# Reading a charged helical surface: a nanobody against proline dehydrogenase

An arginine on a helix, gripped by several binder residues at once, is the most distinctive feature of this site. Its charged side chain can pair with an acid, its long carbon chain offers a surface to pack against, and its backbone can take part in hydrogen bonds.

The target is proline dehydrogenase from unclassified Streptomyces, possibly one domain of it; the enzyme family catalyses the first step of proline breakdown. The binder is a nanobody, a single antibody domain that reaches its target mainly through three loops, CDR1, CDR2 and CDR3. Every structure and outcome below is a computer prediction, and none has been tested in the laboratory.

Target sequence: MNLTTTAAICSSTGVLAAAVVTLRHNRRVFAWNRRNRLTDDAAKDLDDVDRYLKDVHELLCRFAQKPSTAADLGPLRTLRHVIEGYAGRPGVLRTELQDIVARCDAYLGTALKSPVSGPRSDLMVAAMEQEQARTRLAASVSGAQQRVRTLRRP

Starting nanobody: QVQLQESGGGLVQPGGSLRLSCAASGRTSSTYLMGWFRQAPGKGREFVASIRWSDGSTDYTDSVKGRFTISRDNAKNTMYLQMNNLKPEDTATYYCARAELFLLLGNPEFVDHWGQGTQVTVSS

A model of the two together, with the target as the first chain:
């Protein structure tokens, strides 16, 4: 604790010097508090993104076991919108999250375009396109997860 | 069908400790989260803590960080909440909750399964 008091000394020179020191100290504390709040907000965003990337990863592992239908994809659609919200914020992961949103849209599109019935060759092509889109999305998620781990290293 | 059974609530003095347990029965999956919510009289359910079953990662609301610890026992399919340095503000009914994704656990409306609740009362 500094020993300067706001009212300690009755000389006009000493009062002005104490006030200047107090004002400079208060400006430094305010700037430090503001900088640390911004750092705390960025760390919370990284924590949120990390958790949602794990959700996407776990969904994609589930989807790898069988071809997905549009009905299976509701949770991924919701995660896509949440991740898009973070991709719009200033941050070091903007490009990675934008890529994930685009690849989510591509994967979701494979289910909307897939024929429900028809020639076996058409069904097989649709399943292959869906798996390709899933694999590309999985790679983007893995890359973003690696970036999060690097950014959170002490 | 998943069923959740809480235990370990009670009356304790400020500064005291309690350990809550939540045993899950029925079908299980390695890709889910469990957590604790609490509800004080006249308020909505608020998130307290969660644990991801697949990797054991944890999350806490700010007001309990450093005082509460969530943990799991995979063999017993049971989640625990160790509550230390309890305060009167911690008085609430505590609910065990399960969701398949963190997204769903973060909003009580989307929780898949709730326990029946256990009362924690912190008073002198």
């Amino acid at each position: 604790m500094n020993l300067t008091t706001t009212a300690a000394i009755c000389s006009s020179t000493g009062v002005l010097a104490a006030a200047v020191v107090t004002l400079r100290h208060n400006r430094r504390v305010f700037a430090w508090n503001r900088r640390n709040r911004l750092t705390d907000d960025a760390a919370k965003d990284l924590d949120d993104v990390d958790r949602y990337l794990k959700d996407v990863h776990e969904l994609l592992c589930r989807f790898a076991q069988k071809p997905s239908t549009a009905a299976d994809l509701g949770p991924l659609r919701t995660l896509r919108h949440v991740i898009e919200g973070y991709a719009g914020r200033p941050g070091v992961l903007r490009t990675e999250l934008q890529d994930i949103v685009a690849r989510c849209d591509a994967y979701l599109g494979t289910a909307l375009k897939s024929p429900v019935s028809g020639p076996r060759s058409d069904l097989m092509v649709a399943a292959m396109e869906q798996e390709q889109a899933r694999t590309r999305l999985a790679a983007s998620v893995s890359g973003a997860q690696q970036r999060v781990r690097t950014l959170r290293r002490p | 069908q998943v069923q959740l059974q809480e235990s370990g609530g009670g009356l304790v003095q400020p500064g005291g400790s309690l350990r809550l347990s939540c045993a899950a029965s029925g079908r299980t999956s390695s890709t889910y989260l469990m957590g604790w919510f609490r509800q004080a009289p006249g308020k909505g359910r608020e998130f307290v803590a969660s644990i991801r079953w697949s990797d054991g990662s944890t999350d806490y609301t700010d007001s309990v960080k450093g005082r509460f610890t969530i943990s799991r026992d995979n063999a017993k399919n049971t989640m625990y909440l160790q509550m230390n340095n309890l305060k009167p503000e911690d008085t609430a009914t505590y609910y065990c909750a399960r969701a398949e994704l963190f997204l769903l656990l973060g909003n009580p409306e989307f929780v898949d399964h709730w326990g029946q609740g256990t009362q924690v009362t912190v008073s002198s």

Residues are numbered sequentially along each chain. The distinctive arginine is the target's Arg51. In the starting model, the binder's Asp59 forms a salt bridge with it, Phe102 packs against it, and the side chain of Arg52 hydrogen-bonds to its backbone. Around it lie more charges, the target's Lys54, Asp55, Glu58 and Arg62, and a less polar patch that includes Tyr52, Leu59, Thr78 and Leu79. Each variant below is compared with the running best, which at first is the starting nanobody.

## 1. p.Leu33Arg

Leu33 sits in CDR1 of the binder and makes only slight contact with the target's Asp55. The swap puts a long, positively charged side chain near that acid. Does the possible attraction help?

Result: The variant comes out far behind in the prediction, and the running best stays as it is. The model no longer places the binder with confidence, so no new contact can be read. Arginine is much bulkier and more polar than leucine, which may disturb this part of CDR1 more than a nearby acid can repay.

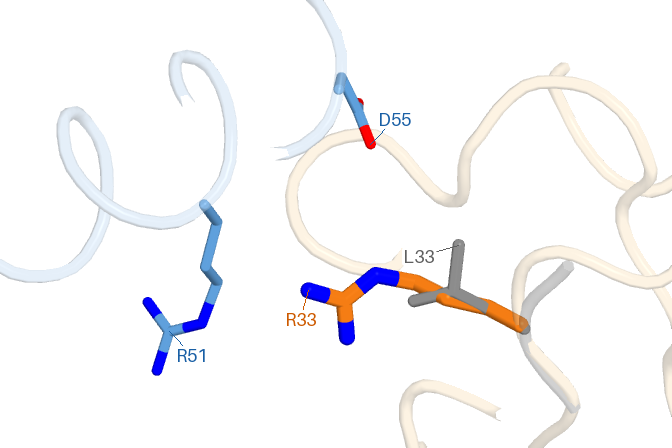
Close-up of p.Leu33Arg laid onto the earlier pose, with the old side chain in gray, the new one in orange and the target's Arg51 and Asp55 in blue. Only one of the repeated predictions is pictured each time, with dashes for its possible hydrogen bonds; a bond that most other predictions lack is treated as absent in the text.

## 2. p.Thr31Asp

Thr31, also in CDR1, lightly touches two target residues of opposite charge, Glu58 and Arg62. The swap replaces a small, neutral, polar side chain with an acid. Which neighbour matters more?

Result: Predicted binding is greatly reduced, and the swap is not carried forward. The binder's position becomes uncertain in the model. Repulsion between the new acid and Glu58 is a plausible contributor, although Arg62 could have offered attraction, so the explanation is tentative.

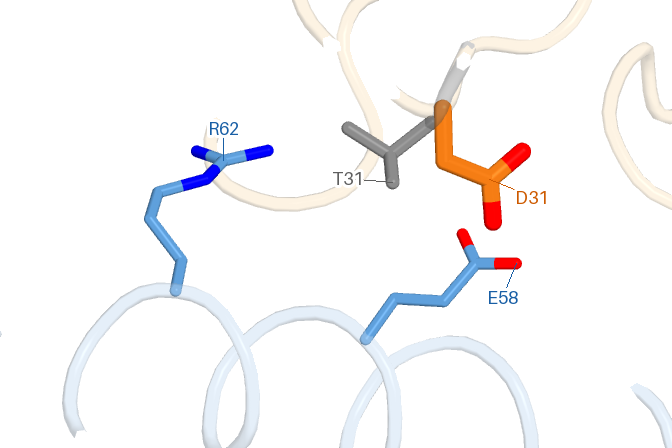
Close-up of p.Thr31Asp laid onto the earlier pose, with the target's Glu58 and Arg62.

## 3. p.Arg52Leu

Arg52 in CDR2 is among the busiest binder residues. Its side chain hydrogen-bonds to the backbone of the target's Arg51, packs against Lys54 and forms a salt bridge with Asp55. Leucine keeps some greasy bulk but has no charge. Is bulk enough?

Result: The variant is predicted to impair binding severely, leaving the running best in place. No dependable arrangement at the interface remains to be described. Leucine can neither pair with Asp55 nor make a side-chain hydrogen bond, and losing both is the likely reason.

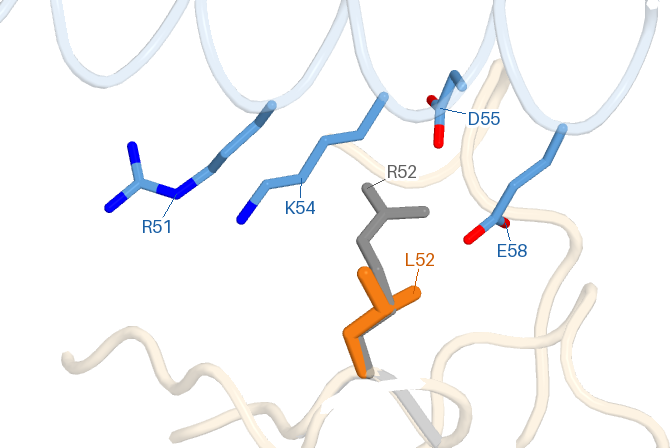
Close-up of p.Arg52Leu laid onto the earlier pose, with the target's Arg51, Lys54, Asp55 and Glu58.

## 4. p.Asp59Tyr

Asp59, near the end of CDR2, packs against the target's Arg51 and forms a salt bridge with it. Tyrosine is larger and aromatic, and can stack on an arginine, but it is not an acid. Can stacking stand in for a charge pair?

Result: In the prediction this variant falls far behind, so Asp59 remains. The modelled binding position is lost along with confidence in it. The missing negative charge opposite Arg51 probably matters, and the added bulk may also be hard to fit.

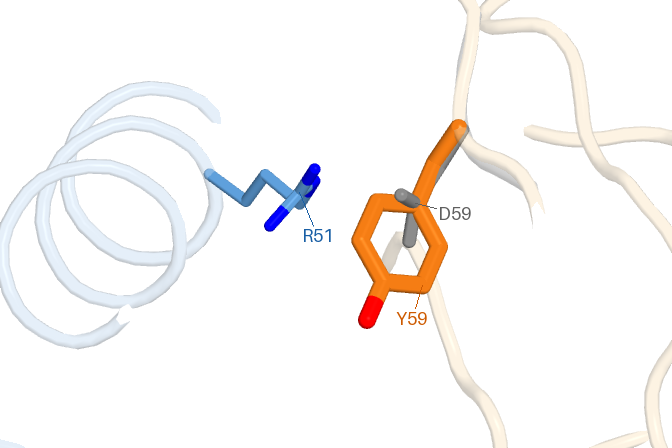
Close-up of p.Asp59Tyr laid onto the earlier pose, with the target's Arg51.

## 5. p.Thr31Leu

Here is Thr31 again, still lightly touching the target's Glu58 and Arg62. This time the replacement is neutral but greasy and larger. If charge were the only concern at this position, leucine might be tolerated. Is it?

Result: Predicted binding is again much reduced, and Thr31 is kept. The model offers no trustworthy contacts for Leu31. A greasy side chain beside two charged residues is a poor match in polarity, which may explain the drop. Together with p.Thr31Asp, this suggests that avoiding a negative charge is not sufficient here.

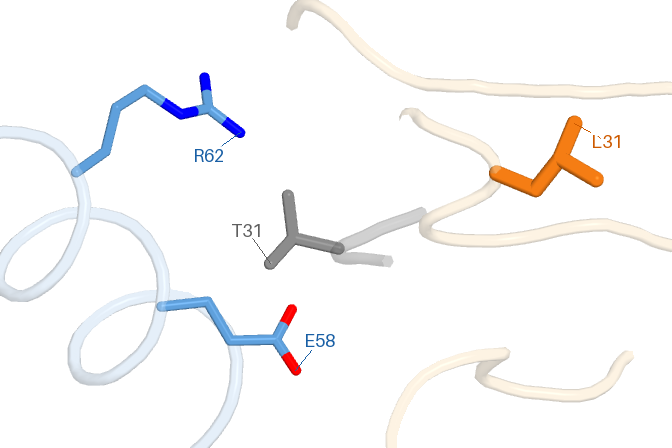
Close-up of p.Thr31Leu laid onto the earlier pose, with the target's Glu58 and Arg62.

## 6. p.Tyr32Phe + p.Phe102Tyr

Two swaps arrive together. In CDR1, Tyr32 has no steady target contact and loses its hydroxyl group. In CDR3, Phe102 packs against the target's Arg51, while its backbone hydrogen-bonds to Asp55; it gains a hydroxyl. What does this exchange do?

Result: The pair comes out ahead in the prediction, and both swaps join the running best. Tyr102 keeps the earlier contacts and also packs against the target's Tyr52. Phe32 still has no steady contact, but the backbone of neighbouring Thr31 now hydrogen-bonds to Arg62. These extra contacts may account for the gain, but the swaps were never separated, so neither can be given the credit.

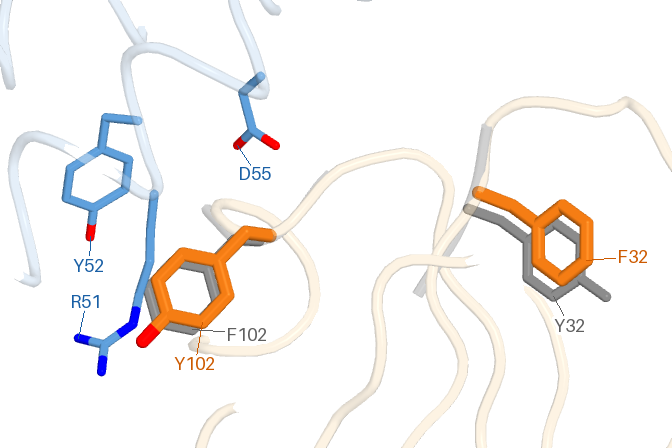
Close-up of p.Tyr32Phe + p.Phe102Tyr, with the target's Arg51, Tyr52 and Asp55.

## 7. p.Glu100Thr

Glu100 opens the contacting stretch of CDR3. In the running best it packs against the target's Arg62, forms a salt bridge with it, and hydrogen-bonds to it through its backbone. Threonine is shorter and neutral. How much depends on the acid?

Result: The variant is predicted to impair binding by a wide margin, and Glu100 stays. The model cannot settle on where the binder sits. Threonine cannot supply the negative charge that pairs with Arg62, which is the simplest likely reason.

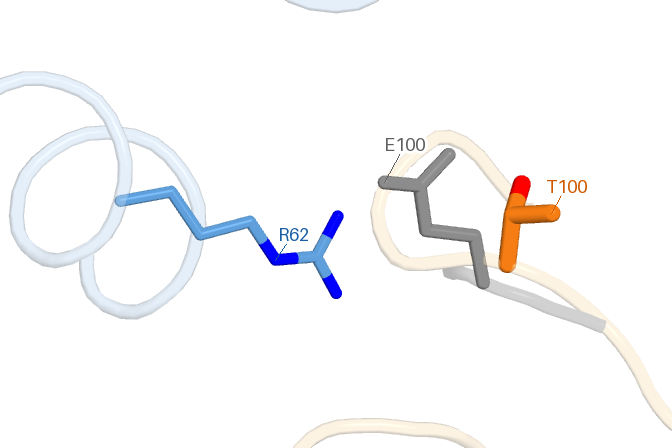
Close-up of p.Glu100Thr laid onto the earlier pose, with the target's Arg62.

## 8. p.Ser29Phe

Ser29 lies in CDR1, away from any steady contact with the target. The swap exchanges a small polar side chain for a large aromatic one. Can a residue outside the contact area make a difference?

Result: Predicted binding is improved, and Phe29 is carried forward with the earlier pair. Yet Phe29 makes no steady target contact either, so the contacts do not explain the gain. An indirect effect on the loop is possible, but nothing here demonstrates it.

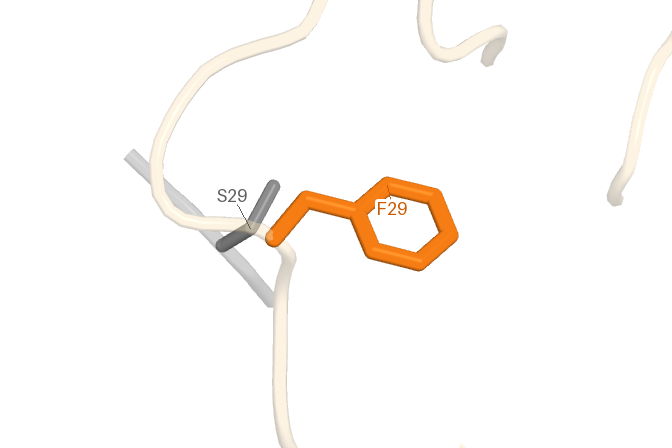
Close-up of p.Ser29Phe, where no target residue is close enough to be drawn.

## 9. p.Leu101Pro

Leu101 in CDR3 packs against the target's Asp55, Leu59 and Pro75. Proline is also nonpolar, but it is more compact, and its ring restricts the backbone. Does keeping a nonpolar residue suffice?

Result: The variant drops far behind in the prediction, and Leu101 is retained. With the pose uncertain, no replacement contacts can be claimed. Proline's smaller reach and its stiffening of the loop are both plausible causes, and this swap cannot tell them apart.

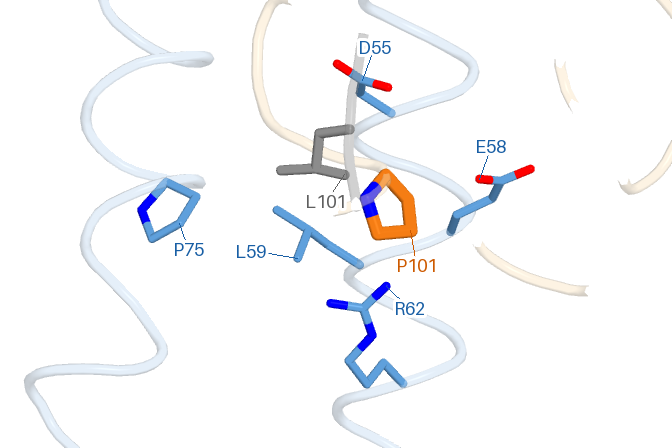
Close-up of p.Leu101Pro laid onto the earlier pose, with the target's Asp55, Glu58, Leu59, Arg62 and Pro75.

## 10. p.Asp59Ala

Asp59 still packs against the target's Arg51 and pairs with its charge. Alanine removes the acid without adding bulk, which makes it a useful companion to the tyrosine variant. What happens when size is no longer the problem?

Result: Predicted binding is reduced just as heavily in kind, and the running best does not change. Once more the model gives no reliable pose. Tyrosine and alanine differ greatly in size but both lack the negative charge, so loss of the pairing with Arg51 is the explanation that fits both.

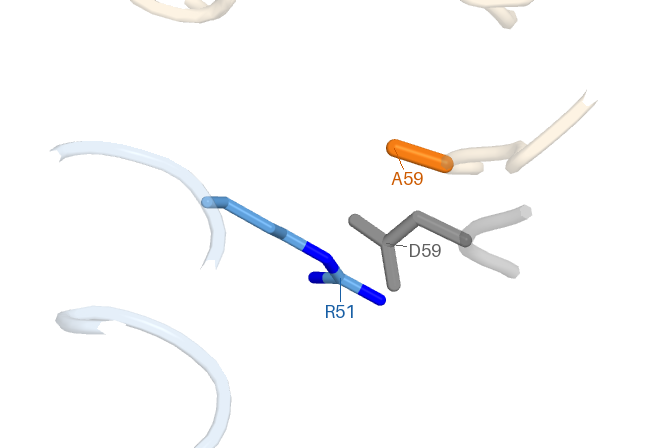
Close-up of p.Asp59Ala, with the target's Arg51.

## 11. p.Glu100Gln

Glu100 packs against the target's Arg62 and forms a salt bridge with it. Glutamine has almost the same size and shape, and stays polar, but is neutral. Is a near-copy without the charge good enough?

Result: It is predicted to impair binding strongly, so the glutamate is kept. Confidence in the binder's placement disappears. Because so little besides charge changes, the lost salt bridge to Arg62 is the likely cause.

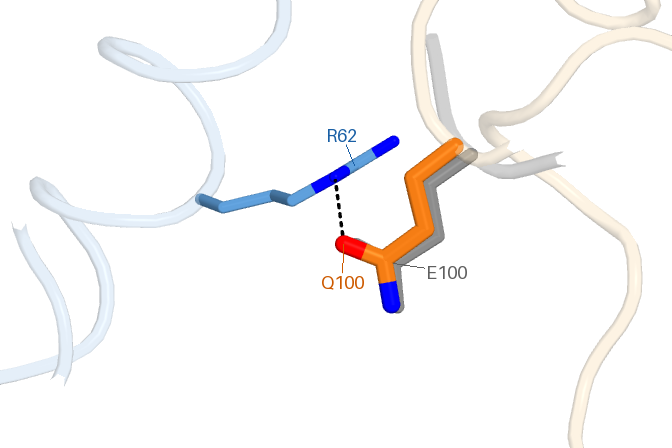
Close-up of p.Glu100Gln, with the target's Arg62.

## 12. p.Arg52Gln

In the running best, Arg52 hydrogen-bonds through its side chain to the backbone of the target's Arg51, packs against Lys54 and Glu58, and forms salt bridges with Asp55 and Glu58. Glutamine can still hydrogen-bond, but it is shorter and uncharged. Will polarity alone do?

Result: This variant also ends far behind in the prediction, and Arg52 remains. The model yields no firm set of contacts for Gln52. Leucine and glutamine share one shortcoming, the absence of a positive charge to face two acids, and that is the probable reason.

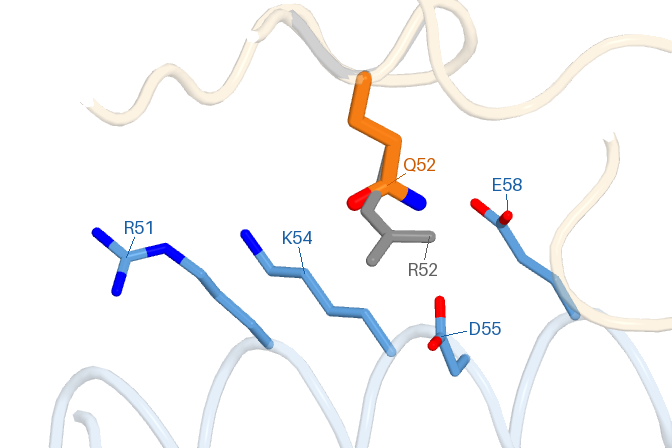
Close-up of p.Arg52Gln laid onto the earlier pose, with the target's Arg51, Lys54, Asp55 and Glu58.

## 13. p.Leu104Phe

Leu104 in CDR3 has no steady contact with the target. Phenylalanine is also nonpolar, but larger and aromatic. Does the extra size find anything to touch?

Result: The variant is predicted to improve binding, and Phe104 joins the running best. It now packs against the target's Pro75. The larger nonpolar surface probably makes this contact possible, and it is a reasonable explanation for the gain.

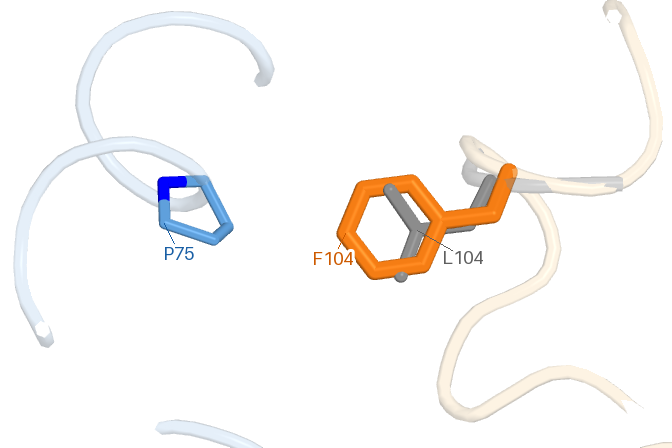
Close-up of p.Leu104Phe, with the target's Pro75.

## 14. p.Leu103Gln

Leu103 in CDR3 packs against the target's Tyr52, Thr78 and Leu79, and its backbone hydrogen-bonds to Asp55. Glutamine is of similar length but polar. Can this position accept polarity?

Result: Predicted binding is greatly reduced, and Leu103 is kept. The binder has no well-defined position in the model. A polar side chain is likely a poor substitute where leucine packs against largely nonpolar surface.

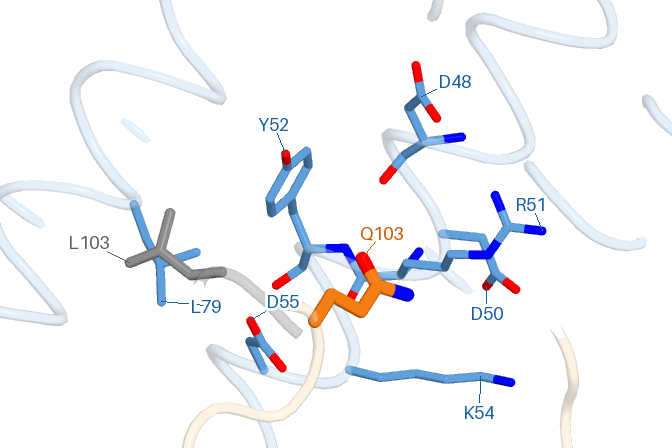
Close-up of p.Leu103Gln laid onto the earlier pose, with target residues including Tyr52, Lys54, Asp55 and Leu79.

## 15. p.Glu100Asp

Glu100 forms its salt bridge with the target's Arg62. Aspartate carries the same negative charge on a side chain one carbon shorter. Is the charge itself enough, or does length count?

Result: The variant comes out far behind in the prediction, and Glu100 stays. No confident contact with Arg62 can be reported. Since the charge is preserved, the shorter reach is the likely difference.

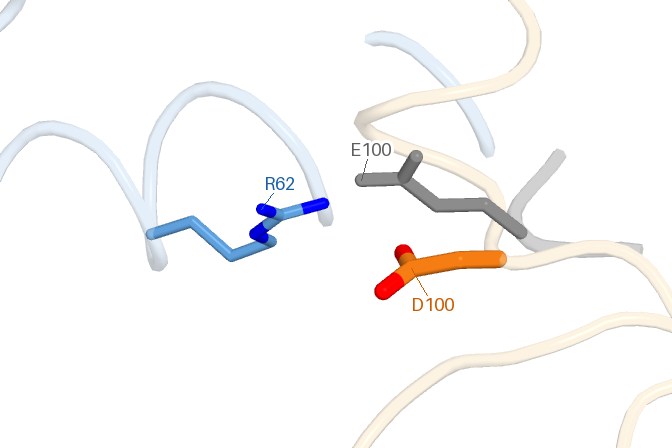
Close-up of p.Glu100Asp laid onto the earlier pose, with the target's Arg62.

## The overall best design

The overall best carries p.Ser29Phe, p.Tyr32Phe, p.Phe102Tyr and p.Leu104Phe, and its predicted binding is far better than that of the starting nanobody. The charged contacts of Arg52, Asp59 and Glu100 remain in place, as does the packing of Leu101 and Leu103. Tyr102 packs against the target's Arg51 and Tyr52, and Phe104 against Pro75.

Final nanobody: QVQLQESGGGLVQPGGSLRLSCAASGRTFSTFLMGWFRQAPGKGREFVASIRWSDGSTDYTDSVKGRFTISRDNAKNTMYLQMNNLKPEDTATYYCARAELYLFLGNPEFVDHWGQGTQVTVSS

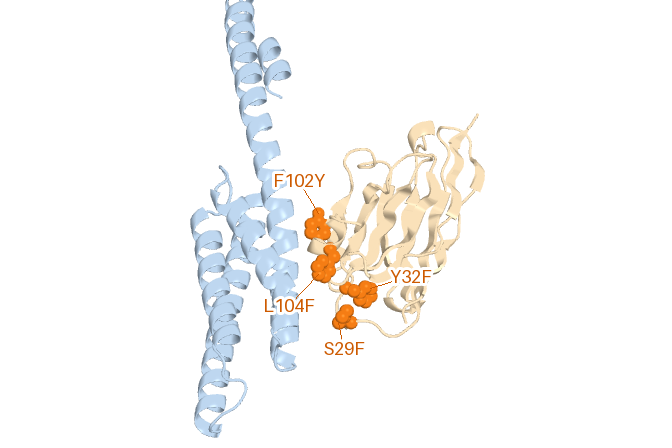
The whole final complex, with the target in pale blue, the binder in pale orange and the side chains that differ from the start as orange spheres.

## What this target wants from a binder

The predictions favor matching each charge on the helical surface with its opposite. Binder position 52 needs a positive charge facing the target's Asp55 and Glu58; neither leucine nor glutamine replaces arginine. Position 59 needs an acid facing Arg51, since tyrosine and alanine both fail in the model. Position 100 appears to need glutamate specifically: threonine and glutamine lack the charge, and aspartate has the charge but less reach.

Between these charges, the predictions favor nonpolar packing from CDR3. Leucine suits position 103, beside Tyr52, Thr78 and Leu79, where glutamine does not. Leucine also suits position 101, where proline should be avoided. Phenylalanine at 104 is favored for its added contact with Pro75.

CDR1 calls for more caution. At position 31, keep threonine over aspartate or leucine, and at 33, keep leucine over arginine. Phenylalanine at 29 is favored for reasons the contacts do not show. Phenylalanine at 32 and tyrosine at 102 are favored only as a pair, because their separate effects are unknown.